Shaping a minibinder to a carrier domain from Rosistilla

A valine stands in the middle of a helical site on the target, a carrier domain-containing protein from Rosistilla. Its small, branched side chain is flanked by other nonpolar residues, with acidic and polar groups nearby. The binder is a helical minibinder of 94 residues. All structures and binding effects described here are computed, and none has been measured.

Target sequence, which may be one domain of the protein: MTSKTRPEILSELQEILSDFQGQTYDAPIDEQTMFFQDLGFASIDAVVLGETLEEHFQTKLDFNPFLSELAAKQVKDLQVGELVDFLHRSL

Starting binder: SEERRRYEERVKLFAFPALIELFREYGSAKELKRRFERAKREDPEEAERIMERVDDANLEYYRAEGAGEDADEAERAAEEASEAFRELLERYPN

Predicted starting complex, target first:
């Protein structure tokens, strides 16, 4: 199985986010972009994104360890780059 | 402020692994989002209380697991809270 590289995953995620739920964003999306603060996600939007990612990559993703890690670190938001790292480990 | 409170609430909800699995049962995440937003408009206090129940139980589960403690009670609480969440959504069918 051919693994995707981090730059490939980032590029694909940027495309997904640029059209997410019919929304467009004024600023470029990069690894430092924050899902909640910058993109205005509510928690339930993360579930929609999760479904979209599984459809795009044609695989089931186990988000539980990722969410556990974030909860343990007491993070207040999520960066795009952190999701890219998770996807890179998972794909 | 309200912005800070909303921000903190969103981060807590990000720790809901059981809700992610539950959301898939409705055929699409967009449908699940629509139902939850309907339920929250009709009964905002109950919707918030149930979401907080799920968040609290899952956070306690992860704390107990990380500390090497017995997490069975927190796991059962998370399962019960997830059932209450499902029942809330079913009050507002399409």

The valine is target V47. At the start, binder F23 and A29 both rest against it, binder F14 lies on target A46 and L67, and binder K33 forms a salt bridge with target D45. Each variant makes substitutions in the incumbent, the best binder so far, and is compared with it.

P17→L is predicted to be neutral. The proline has no steady target contact, and the leucine only grazes target L67. The pose shifts and binder F16 meets target V47, without net benefit, so the starting design remains the incumbent.

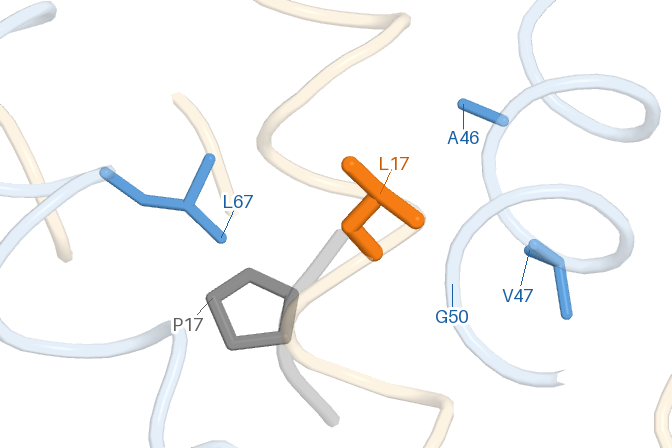
P17→L near target A46, V47, G50 and L67, with the old binder laid onto the new pose, the old side chain in gray, the new in orange and target residues in blue. Only one of the repeated predictions is pictured each time, with dashes for its possible hydrogen bonds; the text goes by what most predictions agree on, which may be fewer bonds.

V11→I leaves the ranking about where it was. Neither side chain at this loop position holds a contact with the target. In a shifted pose, binder L19 gains packing on target I44 while binder K33 loses its hydrogen bond to target Q21, changes that may offset each other.

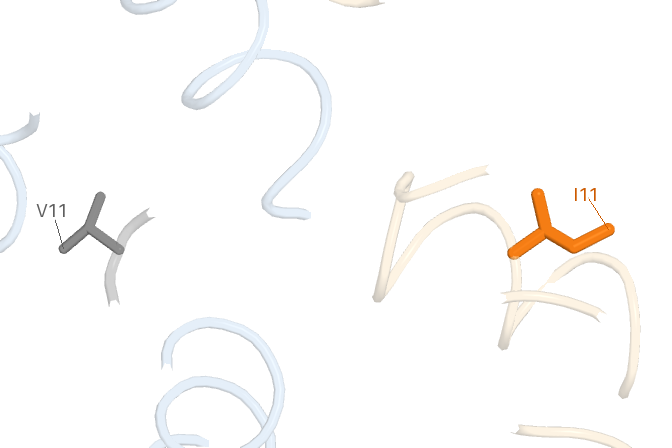
V11→I, with the old binder laid onto the new pose and no target residue close enough to draw.

F23→A is predicted to be beneficial and enters the incumbent. The phenylalanine in the first helix presses on target V47, which the alanine scarcely reaches. The binder settles differently: its V11 and L13 now meet target F36, and its K12 backbone hydrogen-bonds to target S43. The ring may have been propping the binder away from these contacts.

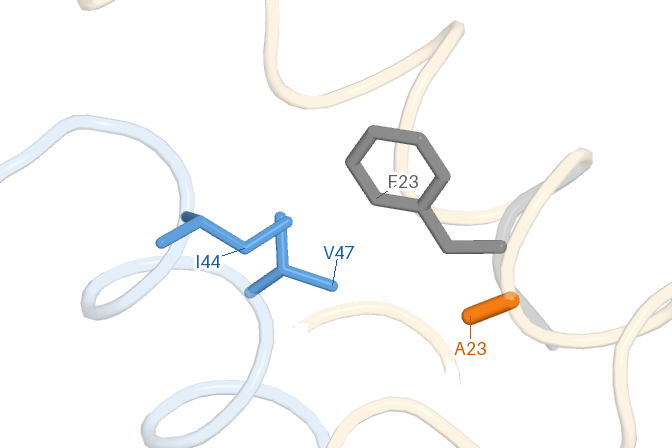
F23→A beside target I44 and V47.

With K30→N, predicted affinity is essentially unchanged. The lysine in the second helix lies against target V48, whereas the shorter asparagine only brushes target Q21, V48 and E51. That packing appears to contribute little, and the lysine stays.

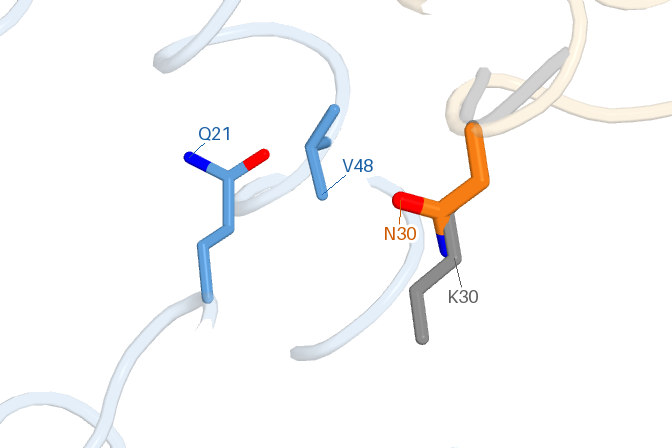
K30→N beside target Q21 and V48.

R5→K makes no appreciable difference to the score. It exchanges one positive side chain for another in a loop that has no lasting contact with the target, and is not adopted.

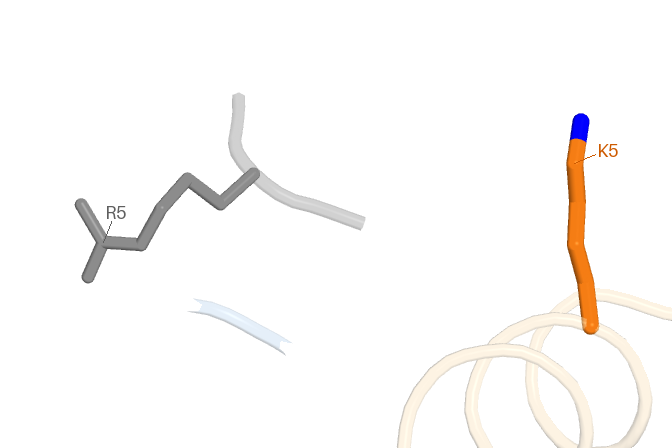
R5→K, with the old binder laid onto the new pose and no target residue within drawing range.

A29→L is expected to hurt. The alanine in the second helix fits against target V47, V48 and E51, with a backbone hydrogen bond to E51. Leucine reaches target I44 but gives up E51, and binder F16 loses target L67. The larger side chain probably disturbs a close approach that a methyl group allows.

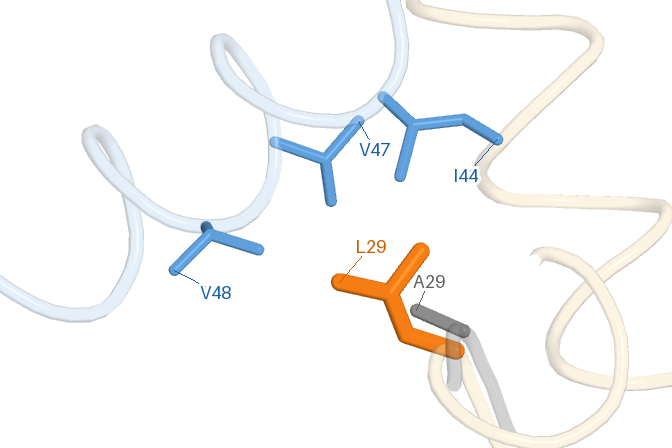
A29→L against target I44, V47 and V48, with the old binder laid onto the new pose.

S28→I/K30→E ranks lower than the incumbent. Loop position 28 skims target E51 with either side chain, while position 30 loses its packing on target V48. Asparagine lost that packing harmlessly, so the cost may come from placing a negative charge near an acidic surface, or from the isoleucine. The pair cannot separate these causes.

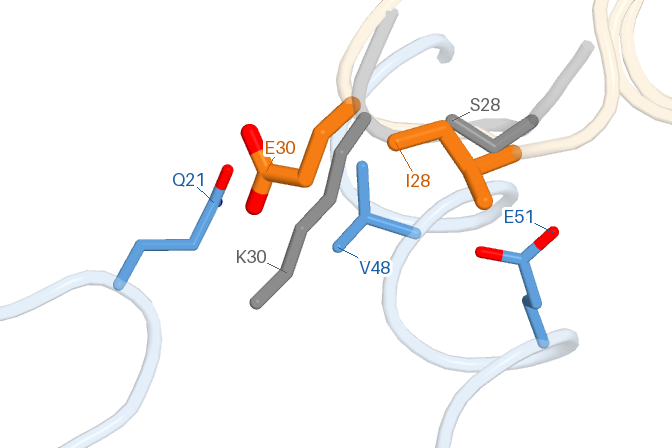
S28→I/K30→E near target Q21, V48 and E51.

L13→M/S28→E is inferior by the score. The leucine lies on target F36, but the methionine meets target E54 in a shifted pose, and the bond from binder K12 to target S43 disappears. The new glutamate sits at the fringe of target E51. Lost nonpolar packing and repulsion between like charges are both plausible explanations.

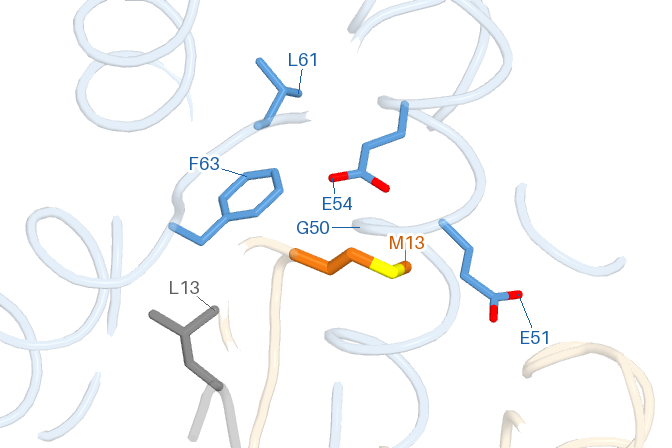
L13→M near target G50, E51, E54, L61 and F63, with the old binder laid onto the new pose.

For F16→K, predicted affinity is lower. The phenylalanine in the first helix covers target A46, V47, F63 and L67, whereas the lysine finds no steady partner. The pose moves, and a new salt bridge from binder K30 to target E55 does not make up the difference. A charged side chain seems a poor match for this hydrophobic patch.

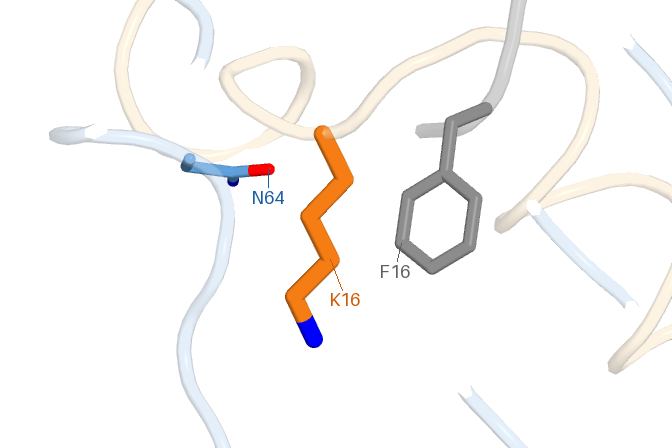
F16→K near target N64, with the old binder laid onto the new pose.

K12→Q is predicted to be neutral, and the lysine is retained. Both residues hydrogen-bond to target S43 through the backbone, which likely explains why the side chain can change with little consequence.

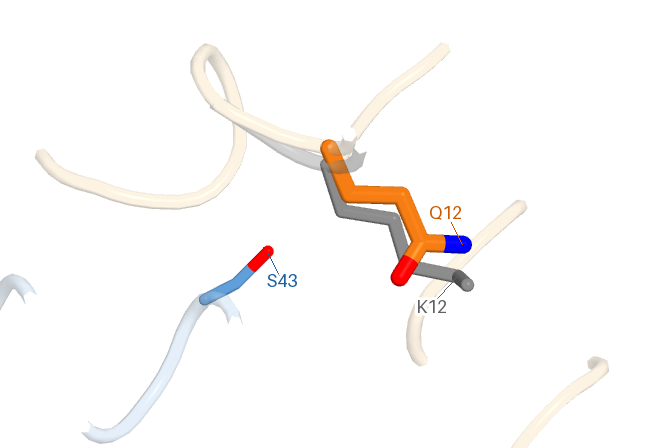
K12→Q beside target S43.

I20→F/A29→E is predicted to be strongly deleterious. In the incumbent, the isoleucine lightly touches target V47 and the alanine sits snugly on target V47, V48 and E51. The variant cannot be placed reliably, so its contacts are unknown. Crowding around V47 or repulsion from E51 could be responsible.

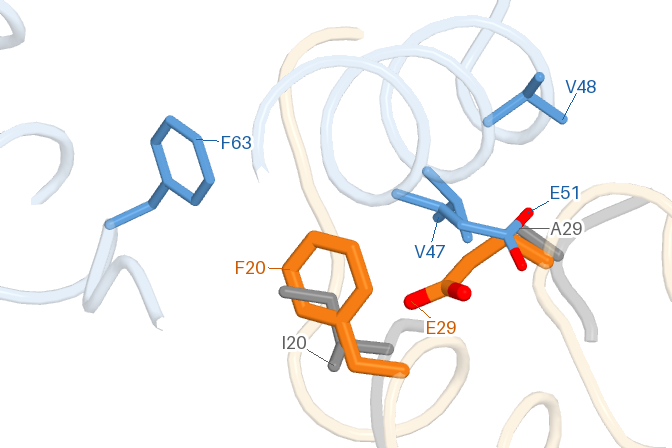
I20→F/A29→E, in an uncertain pose, near target V47, V48, E51 and F63.

L19→I ranks lower. Leucine in the first helix spans target S43, I44 and V47, while its isomer keeps I44 and V47 but leaves S43. As the pose shifts, binder V11 loses target F36 and binder F16 loses target A46. Since the side chains are similarly hydrophobic, branching next to the backbone is the likely problem.

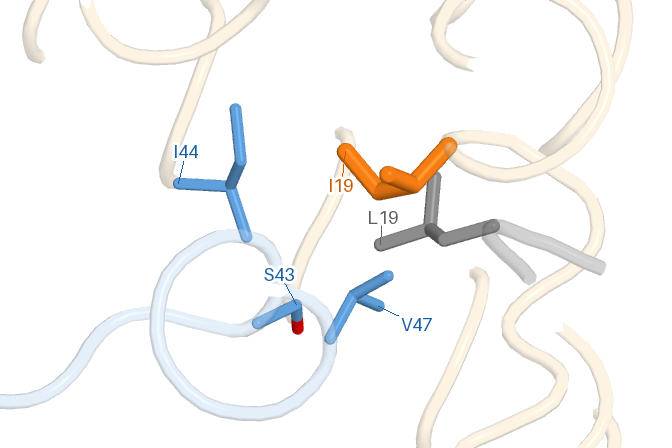
L19→I against target S43, I44 and V47.

V11→P is superior by the score and is carried forward. The valine touches target F36 and K76, and the proline keeps only F36, so the contacts do not explain the gain. Proline restricts backbone motion and may steady the loop leading into the first helix.

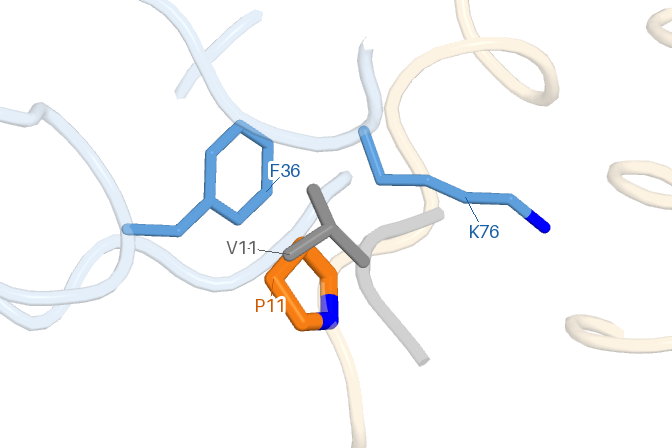
V11→P beside target F36 and K76.

F14→Y/L59→Y is expected to help, and both substitutions join the incumbent. Y14 keeps the phenylalanine's packing on target L67, L70 and A71, extends to V75, and adds hydrogen bonds to the target backbone at L70, A71 and V75. In the third helix, Y59 retains target A71 and reaches K76. A hydroxyl suits a place where nonpolar surface borders available backbone groups, although neither tyrosine can be credited alone.

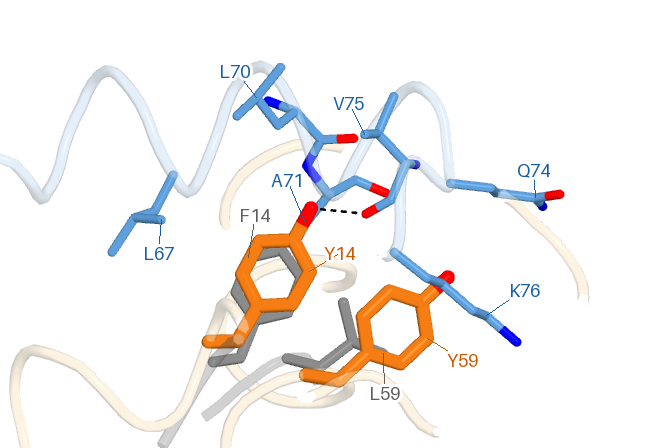
F14→Y/L59→Y among target L67, L70, A71, Q74, V75 and K76.

With A23→I, predicted affinity is much lower. Isoleucine restores firm contact with target V47, which alanine hardly touches, but binder K12 loses its bond to target S43 and binder Y14 loses its hold on target L70. As with the original phenylalanine, bulk here appears to buy a local contact at the expense of the wider fit.

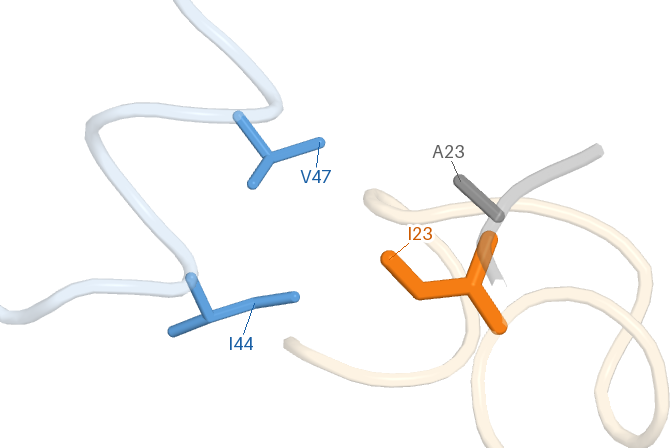
A23→I beside target I44 and V47.

A15→V/R63→Y ranks far below the incumbent. The alanine's faint contact with target S43 vanishes with valine, and the tyrosine only grazes target A71, on which the arginine rests. Binder P11 also loses target K76. These modest changes hardly account for so large a drop, though valine may fit poorly in the first helix.

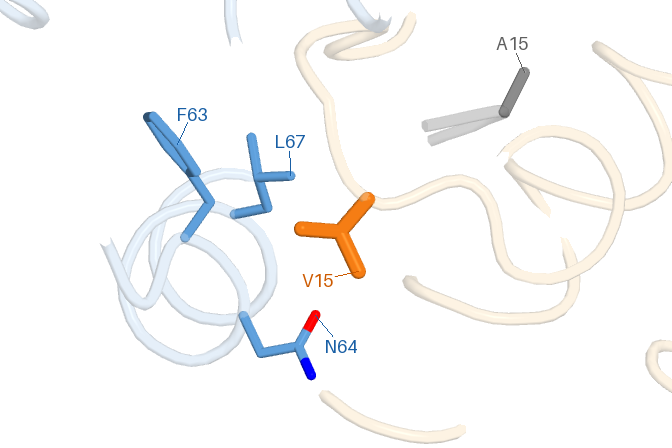
A15→V near target F63, N64 and L67, with the old binder laid onto the new pose.

R5→H/K33→L is expected to hurt severely. Position 5 stays clear of the target. In the second helix, leucine preserves the lysine's packing on target I44 and V48 but cannot form its hydrogen bond to Q21 or its salt bridge with D45. Losing these polar links is the likelier cause, though it is not tested alone.

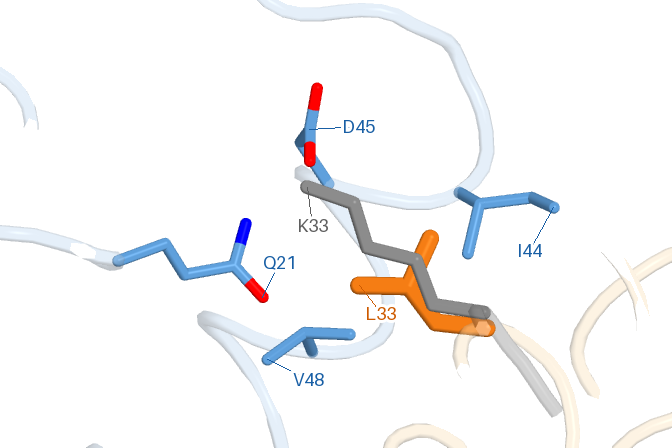
K33→L among target Q21, I44, D45 and V48.

P17→R/R63→A ranks higher and becomes the incumbent. Both positions give up contact: R17 leaves target L67, which the proline touches, and A63 nearly loses target A71. Meanwhile binder F16 gains L67 and binder Y62 gains A71. The pair may make room for these aromatic neighbors. Removing a helix proline could also contribute, although leucine there was neutral in the starting design.

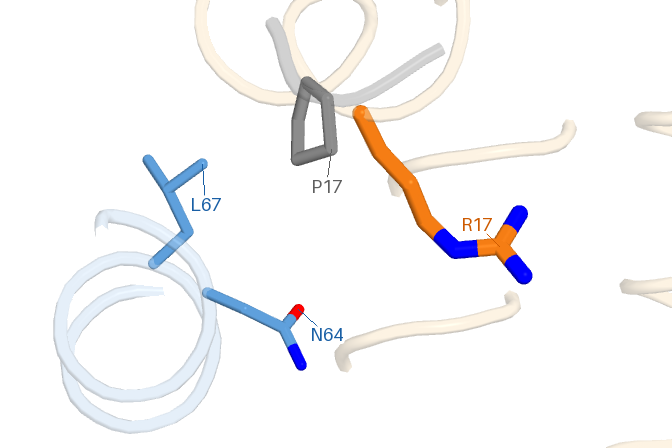
P17→R near target N64 and L67.

Y7→R/F16→Y scores about level with the incumbent and is not kept. Loop position 7 loses a marginal contact with target Q37. Y16 covers target A46, V47, F63 and L67 as phenylalanine does, missing only G50. Together with the lysine result, this suggests that the patch suits an aromatic ring, with no evident benefit from a hydroxyl.

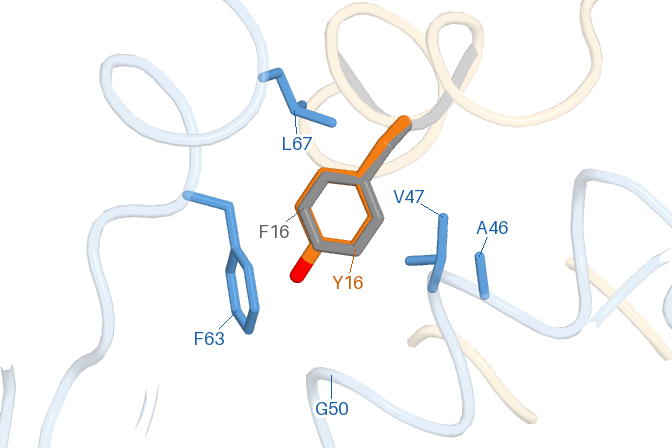
F16→Y against target A46, V47, G50, F63 and L67.

The best design overall carries V11→P/F14→Y/P17→R/F23→A/L59→Y/R63→A. It ranks far above the start, and its interface is predicted with confidence.

Final binder: SEERRRYEERPKLYAFRALIELAREYGSAKELKRRFERAKREDPEEAERIMERVDDANYEYYAAEGAGEDADEAERAAEEASEAFRELLERYPN

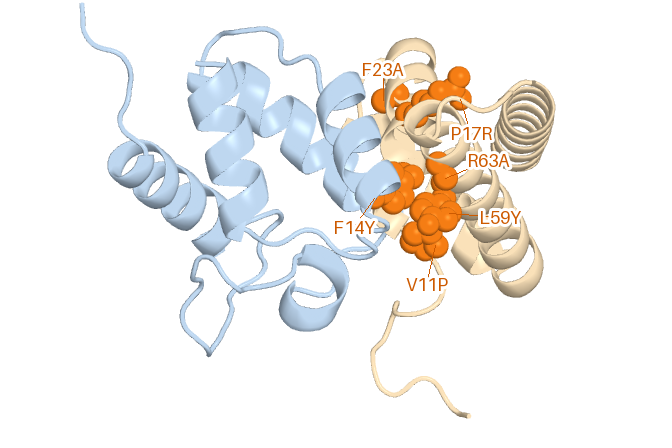
The final complex, with the target in pale blue, the binder in pale orange and side chains that differ from the start as orange spheres.

The predictions favor a binder that covers the target's nonpolar surface with its first helix. That means an aromatic ring at position 16 over target A46, V47, G50, F63 and L67, leucine at 19 across target S43, I44 and V47, and probably leucine at 13 against target F36, L67 and L78. At the edge, binder Y14 combines packing with hydrogen bonds to the target backbone, and proline is preferred just before the helix, at 11. From the third helix, binder Y62 lies along target N64, L67, S68 and A71. Binder Y59 is absent from the steady contacts of the final model, so its value is uncertain.

Close to target V47, the predictions favor alanine at binder positions 23 and 29. They also support keeping binder K33, whose hydrocarbon stem lies on target I44 and V48 while its amine meets Q21 and D45. They disfavor bulk at 23 and 29, lysine at 16 and isoleucine at 19. Acidic side chains at binder positions 28 to 30, near target E51, also look unfavorable, though each is seen only alongside another substitution.